Target, a response regulator receiver domain-containing protein from Burkholderiales: MAGPVVAIVDDDASLREAIGSLLASFDIGSQKFCDAHALLASPMLADFSCFLSDVVMPGFNGFALAERLRALGHVQPMIFMTAHQGAHYAARAQALGACCLLTKPFTTDALMACMAQALEAGGSPQPTRP

Starting antibody Fv: VH: EVQLVQSGAEVKKPGESLKISCKGSGYTSIDYYMHWVRQAPGQRLEWMGSIEEFSSETAYNQKFKDRFVFSLDTSVSTAYLQISSLKAEDTAVYYCARTLSVAEVYWGQGTTVTVSS VL: DIQMTQSPSSVSASVGDRVTITCSASQGINEHLNWYQQKPGKAPKLLIYHISSLQSGVPSRFSGSGSGTDFTLTISSLQPEDFATYYCQYYAARPMTFGGGTKLEIK

Modelled complex:
């Protein structure tokens, strides 16, 4: 079995592919999902090491996705991404126990710092700044 | 079970104001959107905009940027649509809809508004 | 902005008939397409989400298909309770965009 596998949820295909390629360069696997519905339909939900999700998405926002995953018994670390900079987003991400909230556009260093923290924590949400 | 119950029908004259309520029950999360949708007699369903429950931030369809105000009172799980300076063309049924997921959408029963001079 | 065009605008059919309703988007919409049923005086009812997934409690005579810009709702054998107006709906992160509707009437 290879190393950790991250679920990437974002409706921007270019961003999904870029993140996947970046993670692969650090020996981190990924599966990509265009929206929350696609992720929730995956038979591999329990097998992901971390969820990396956009907040604002078609049909089902990332905060609601996190609540749904928890209700289904999935407690893996969450990292959120957003183009919004409102204090409400940061506060809500922290209340949901996310490891980070990354503001788009974010640097490779910011993403990888969040990812390292999430994968080392192993399901203990600890929101930090990138 | 999620339920949305809207306030009753309104008969108004041009120039007046009104406020429609949409009271929700059967859920505890605040991470969803409450939408307002208008349907004039014989016309299609028309999205007016939404309000984000956790932040109260609104997004309006450009057609409805004036005279229409969405608000929330999360303490009583109630969303509001306020319409000012009513016009005859505001005659419609107004629905609230709460989206939980692409498959989990709940609609209020509708509020009929009649504006006649 | 995405525009949704439905056809036909109305159709007259008999119980037992097979009916097909189409919906075209002005550009590709991935899998973000729903179908609603609305009866007079009632709120819309979700029938099919994500192009082809039946909502709980919806009879199997309803089906959806399509991809890209062209989508189809099919009712394989009409029942009396199916006479209604049908809407396709594109959904985005916040906007909901409805088609013009197709009124299905008794012949």

The site combined target loops, mainly Val56 to Asn61, with helices carrying His37, Phe63, Ala64, Glu67, Arg68, His88, Tyr89 and Arg92. The light chain lay against target His37 and Val56 to Gly59. The heavy chain covered most of the helical surface, with salt bridges from heavy Asp31 to target Arg92 and from heavy Glu104 to target Arg68.

All structures and binding effects here were computed, and only experiments could confirm them. Numbering runs sequentially along each chain, not by an antibody scheme.

## Trial 1: heavy Ser29Arg

The predicted effect of heavy Ser29Arg on affinity was detrimental. In CDR-H1, the serine had hydrogen-bonded to target Glu67. Arginine might seem a natural partner for glutamate, but the variant could not be placed reliably. Possibly the long side chain did not fit where a short hydroxyl had.

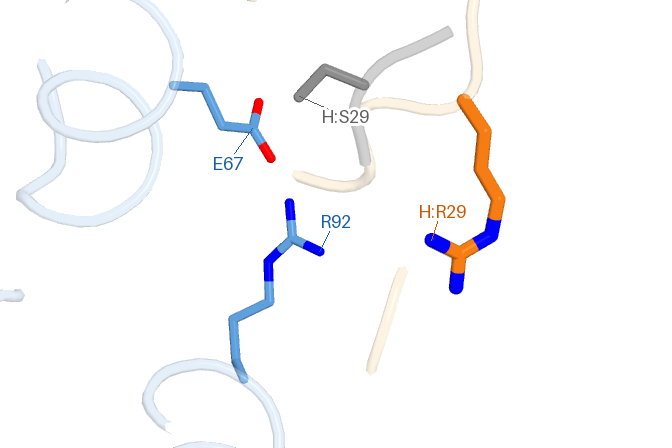
Heavy Ser29Arg, with the old side chain gray, the new one orange, and target Glu67 and Arg92 blue. Each close-up shows one of several predicted models, with close polar atoms joined by dashes; the description keeps to bonds found in a majority of the models.

## Trial 2: light Tyr49Glu

Modelled engagement of the target by the light Tyr49Glu variant waned. This framework tyrosine had only grazed target His37, and the glutamate version gave no trustworthy binding geometry. The ring may have supplied a supporting surface that a charged, flexible side chain could not.

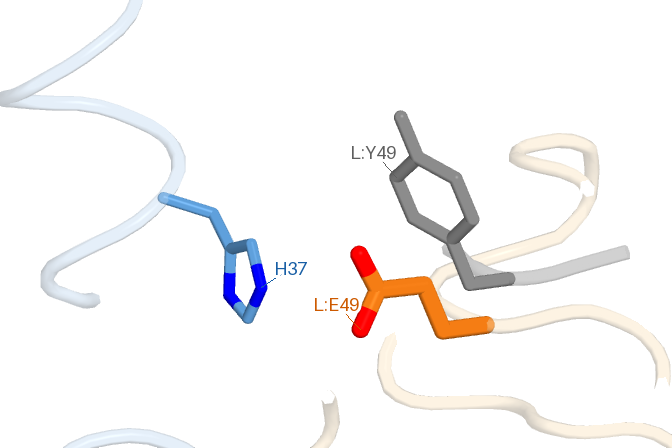
Light Tyr49Glu beside target His37.

## Trial 3: heavy Leu100Ser

Heavy Leu100Ser was a predicted regression from the working design, still the starting Fv. The CDR-H3 leucine had brushed target Phe60, while with serine the complex became uncertain. Lost bulk may have left the loop less well supported.

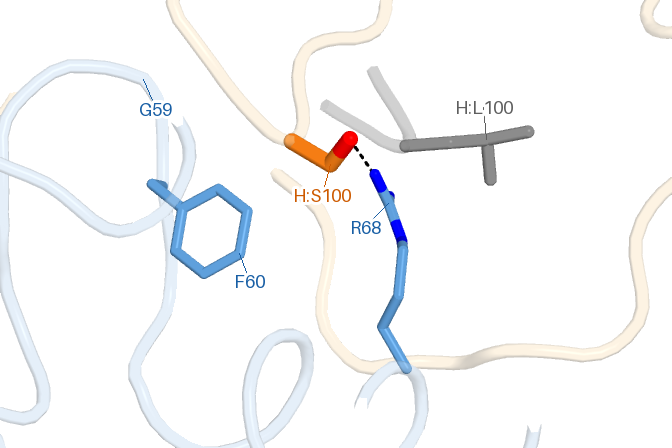
Heavy Leu100Ser with target Gly59, Phe60 and Arg68.

## Trial 4: light Ala93Leu

Computed binding with light Ala93Leu worsened. The CDR-L3 alanine had nestled against target Val56 and Met57, and no dependable arrangement emerged for leucine. A plausible reading is that this spot had room for little more than a methyl group.

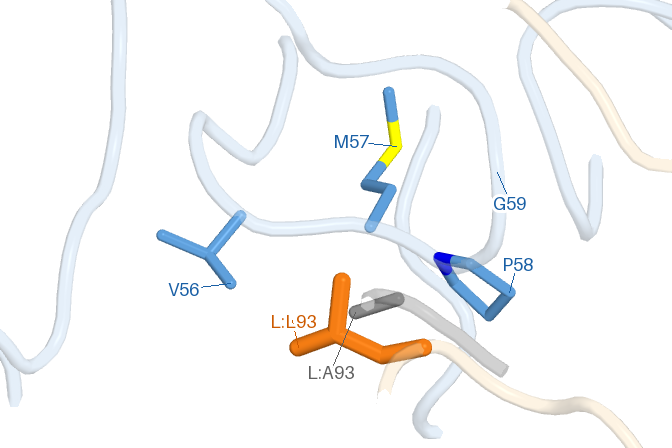
Light Ala93Leu with target Val56, Met57, Pro58 and Gly59.

## Trial 5: light Pro95Ser

With light Pro95Ser applied, binding was predicted to go up sharply. Neither residue at this CDR-L3 position held a lasting contact with the target, but neighbouring light Arg94 gained a hydrogen bond to target Tyr89. Proline restricts the backbone, so removing it probably let the loop present the arginine differently. This became the working design.

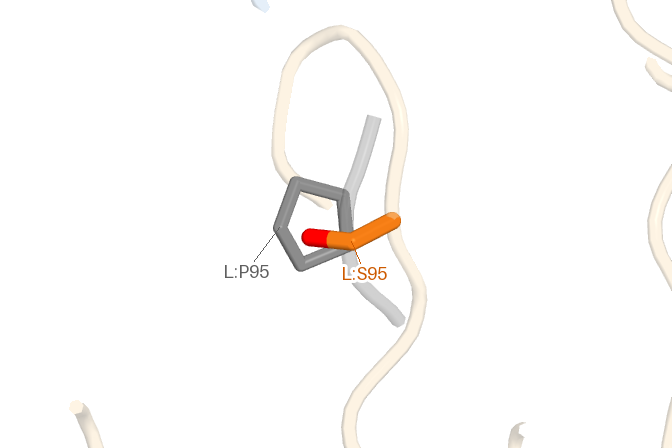
Light Pro95Ser, with no target residue near enough to draw.

## Trial 6: light Ala93Val

The expected effect of light Ala93Val on affinity was unfavorable. Valine kept alanine's contacts with target Val56 and Met57 and added target Pro58, so contacts alone did not explain the loss. Together with the leucine result, it suggested that extra bulk crowded this loop.

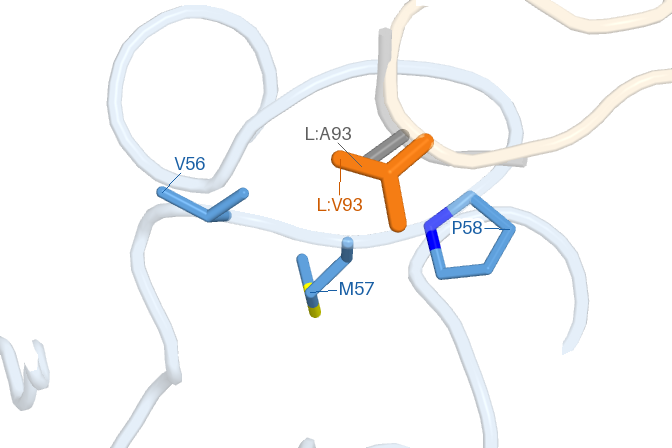
Light Ala93Val with target Val56, Met57 and Pro58.

## Trial 7: light Ser53Leu

Predicted engagement by the light Ser53Leu variant persisted about unchanged. The CDR-L2 serine had made no consistent contact, and leucine only skimmed target His37, apparently burying too little surface to matter. The swap was not kept.

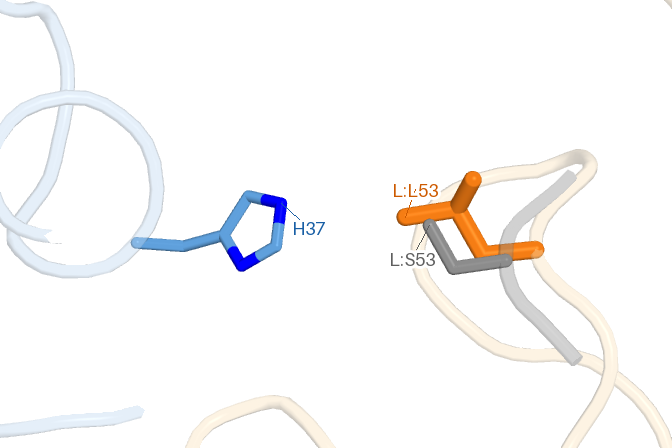
Light Ser53Leu near target His37.

## Trial 8: light His50Asn

Light His50Asn brought essentially no computed change from the working design. The CDR-L2 histidine had rested against target His37, which the smaller asparagine hardly reached. That ring contact therefore seemed to contribute little. Histidine stayed.

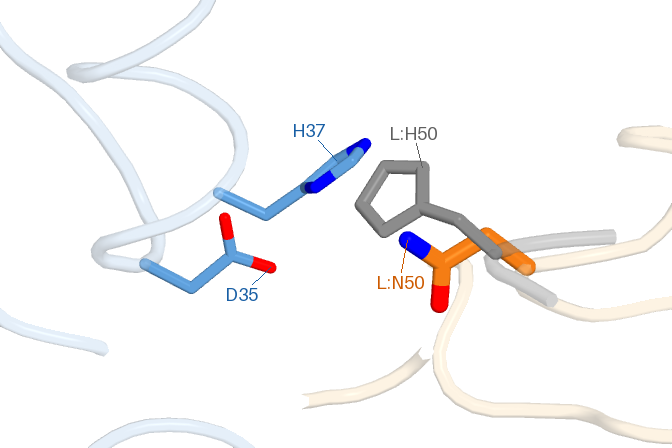
Light His50Asn with target Asp35 and His37.

## Trial 9: light Tyr49Phe

Modelled binding with light Tyr49Phe held. The tyrosine by now lay against target His37, and phenylalanine did likewise, while light His50 gained a hydrogen bond to target Asp35. Set beside the glutamate result, this suggested that the ring mattered more than its hydroxyl. The working design kept tyrosine.

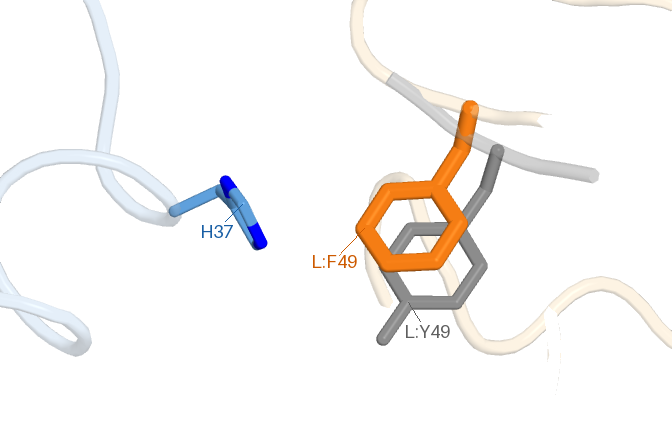
Light Tyr49Phe beside target His37.

## Trial 10: heavy Tyr33Ser

With heavy Tyr33Ser in place, binding was expected to rise. The CDR-H1 tyrosine had leaned on target Asn61, whereas serine made no stable contact. Meanwhile target Tyr89 changed partners in CDR-H2, losing its hydrogen bond with heavy Glu52 and gaining both a hydrogen bond and packing from heavy Glu57. Removing the ring may have allowed an arrangement worth more than the lost contact. The swap was carried forward.

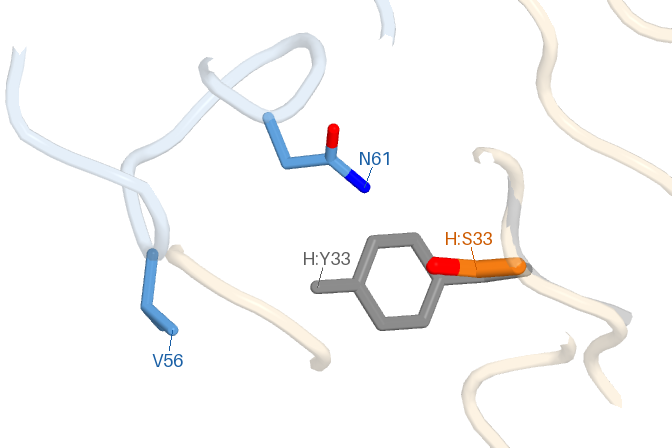
Heavy Tyr33Ser with target Val56 and Asn61.

## Trial 11: light Arg94Tyr

The computed effect of light Arg94Tyr on affinity was harmful. Like arginine, tyrosine touched target Val56 and hydrogen-bonded to target Tyr89. However, heavy Glu57 stopped packing against that target ring, and heavy Glu52 regained its bond to it. The rigid, neutral replacement may have disturbed a network that suited a flexible cation.

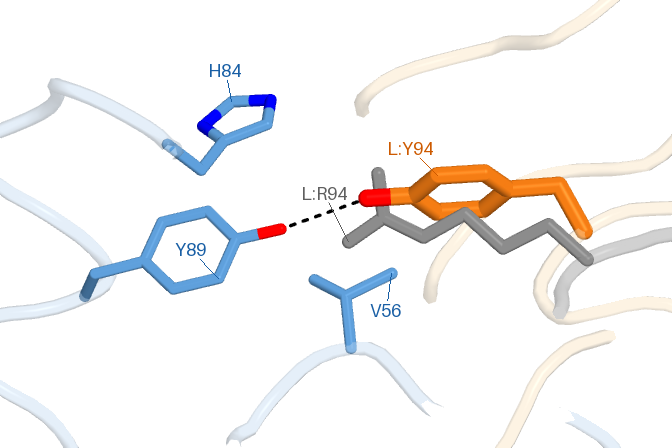
Light Arg94Tyr with target Val56, His84 and Tyr89.

## Trial 12: heavy Phe54Ile

Engagement by the heavy Phe54Ile variant weakened in the prediction. The CDR-H2 phenylalanine had spanned target Phe63, His88, Tyr89 and Arg92. Isoleucine missed target Tyr89, which heavy Glu52 picked up through packing and a hydrogen bond.

CDR-H1 loosened too: heavy Ser29 lost its bond to target Glu67, heavy Ile30 left target Arg92, and heavy Asp31 left target Phe63. A flat ring suits aromatic and arginine neighbours, and this one probably helped seat both loops.

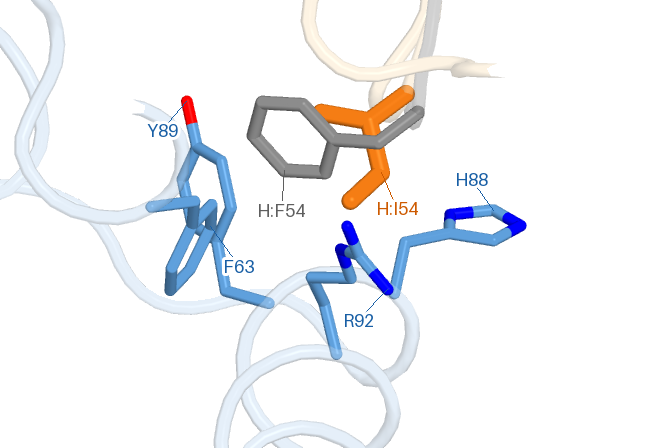
Heavy Phe54Ile with target Phe63, His88, Tyr89 and Arg92.

## Trial 13: heavy Leu100Tyr

Heavy Leu100Tyr was a predicted improvement on the working design. Leucine had made only glancing contact with target Phe60, Ala64 and Arg68. Tyrosine settled against target Ala64 and Glu67 and hydrogen-bonded to the latter. Since serine had fared worse here, the benefit likely needed a ring long enough to deliver its hydroxyl to the helix. The swap joined the working design.

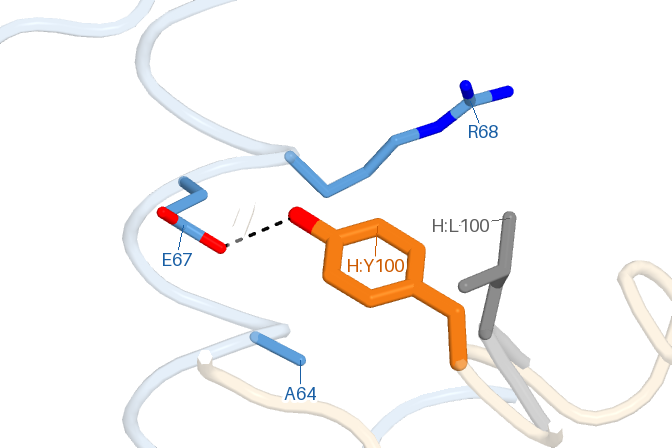
Heavy Leu100Tyr with target Ala64, Glu67 and Arg68.

## Trial 14: heavy Ser33Tyr

Predicted binding with the reversion heavy Ser33Tyr worsened. Contact with target Asn61 returned, but the hydrogen bond to target Tyr89 switched from heavy Glu57 back to heavy Glu52, and heavy Tyr100 lost its packing against target Glu67. This mirrored trial 10 and strengthened the inference that a ring here compromised better contacts elsewhere.

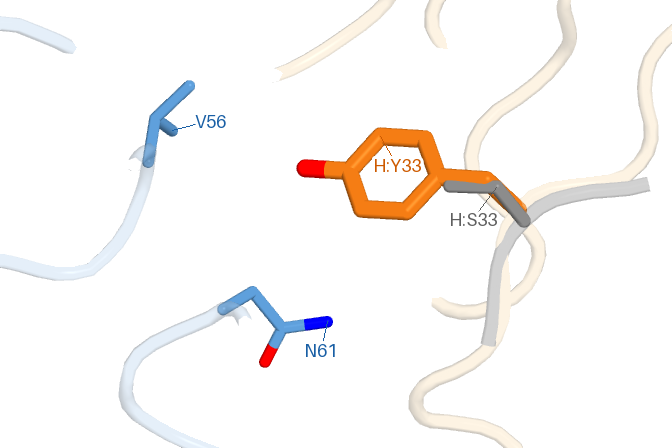
Heavy Ser33Tyr with target Val56 and Asn61.

## Trial 15: light Arg94Tyr

When light Arg94Tyr was applied again, now alongside heavy Tyr100, binding was predicted to go down. Tyrosine kept the contact with target Val56 but hydrogen-bonded to target His84 instead of Tyr89, which again bonded to heavy Glu52. Arginine thus came out ahead in both backgrounds, perhaps because of its charge or flexibility.

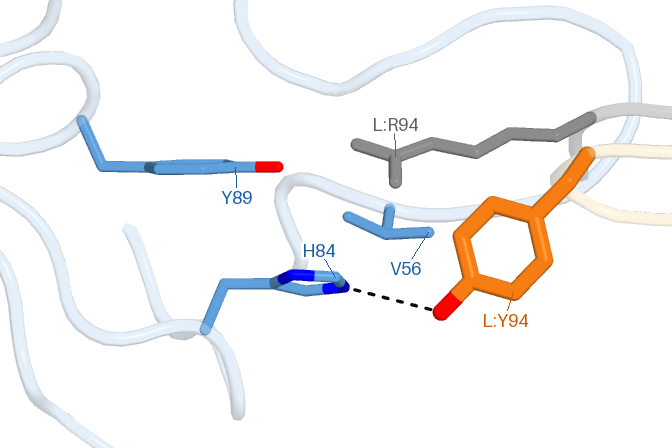
Light Arg94Tyr among target Val56, His84 and Tyr89.

## Trial 16: light Tyr91Leu

The modelled effect of light Tyr91Leu on affinity was severely detrimental. The CDR-L3 tyrosine had covered target Pro58 and Gly59, while leucine reached only the proline. Heavy Tyr100 also lost its packing against target Ala64 and Glu67, along with its hydrogen bond.

New contacts did not compensate: heavy Tyr32 met target Phe60 and Ala64, and heavy Thr99 bonded to the backbone of target Gly59. Aromatic rings lie well over proline and glycine, and this one may also have helped position CDR-H3.

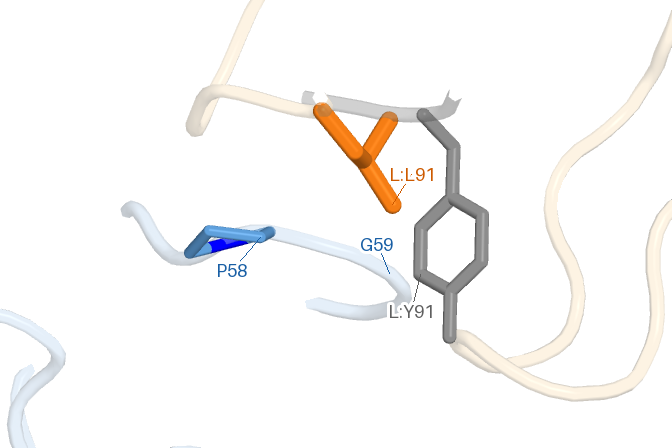
Light Tyr91Leu with target Pro58 and Gly59.

## Trial 17: heavy Ile30Leu

Computed engagement by the heavy Ile30Leu variant declined. The CDR-H1 isoleucine had pressed against target Arg92, but leucine kept no regular contact, although heavy Tyr100 gained a hydrogen bond to the backbone of target Ala64. The two side chains are isomers, so the position of the branch probably made the difference.

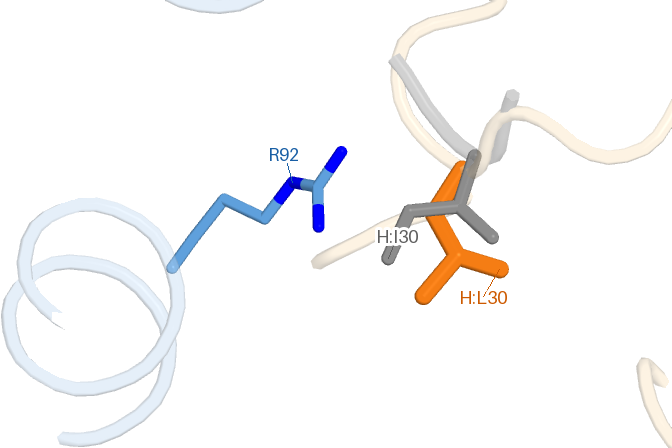
Heavy Ile30Leu beside target Arg92.

## The resulting design

The best design overall was the one from trial 13, carrying light Pro95Ser, heavy Tyr33Ser and heavy Leu100Tyr. It was predicted to bind far better than the start, with a confidently modelled interface.

Final sequences: VH: EVQLVQSGAEVKKPGESLKISCKGSGYTSIDYSMHWVRQAPGQRLEWMGSIEEFSSETAYNQKFKDRFVFSLDTSVSTAYLQISSLKAEDTAVYYCARTYSVAEVYWGQGTTVTVSS VL: DIQMTQSPSSVSASVGDRVTITCSASQGINEHLNWYQQKPGKAPKLLIYHISSLQSGVPSRFSGSGSGTDFTLTISSLQPEDFATYYCQYYAARSMTFGGGTKLEIK

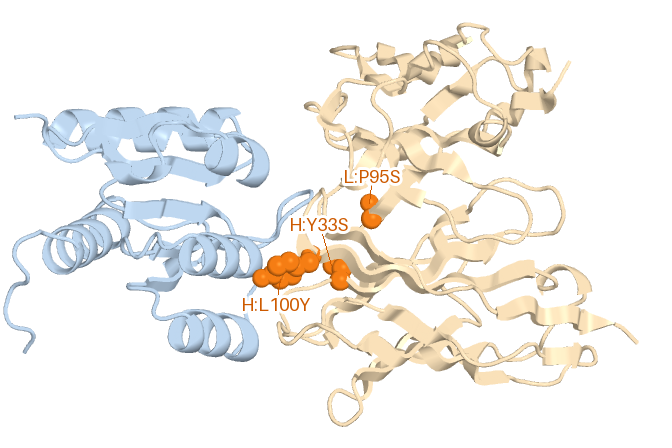
The whole final complex, with the target pale blue, the binder pale orange, and side chains that differ from the start as orange spheres.

## What this target wants from a binder

The predictions favored aromatic side chains at three anchors: light Tyr91 over target Pro58 and Gly59, heavy Phe54 among target Phe63, Tyr89 and Arg92, and heavy Tyr100 against target Ala64 and Glu67. They also favored light Arg94 and heavy Glu57 as partners for target Tyr89, an arrangement that arose with serines at light 95 and heavy 33, neither in steady contact itself.

In CDR-H1, the preferred residues were a short hydrogen-bonding heavy Ser29 at target Glu67 and a beta-branched heavy Ile30 at target Arg92. The salt bridges from heavy Asp31 and Glu104 remained, though no swap tested them. Near target His37, light 50 and 53 tolerated the swaps tried, and light 49 accepted either tyrosine or phenylalanine.

The predictions argued against enlarging light Ala93, restoring heavy Tyr33, replacing light Arg94 with tyrosine, putting arginine at heavy 29 or glutamate at light 49, and trading an anchoring ring for an aliphatic side chain.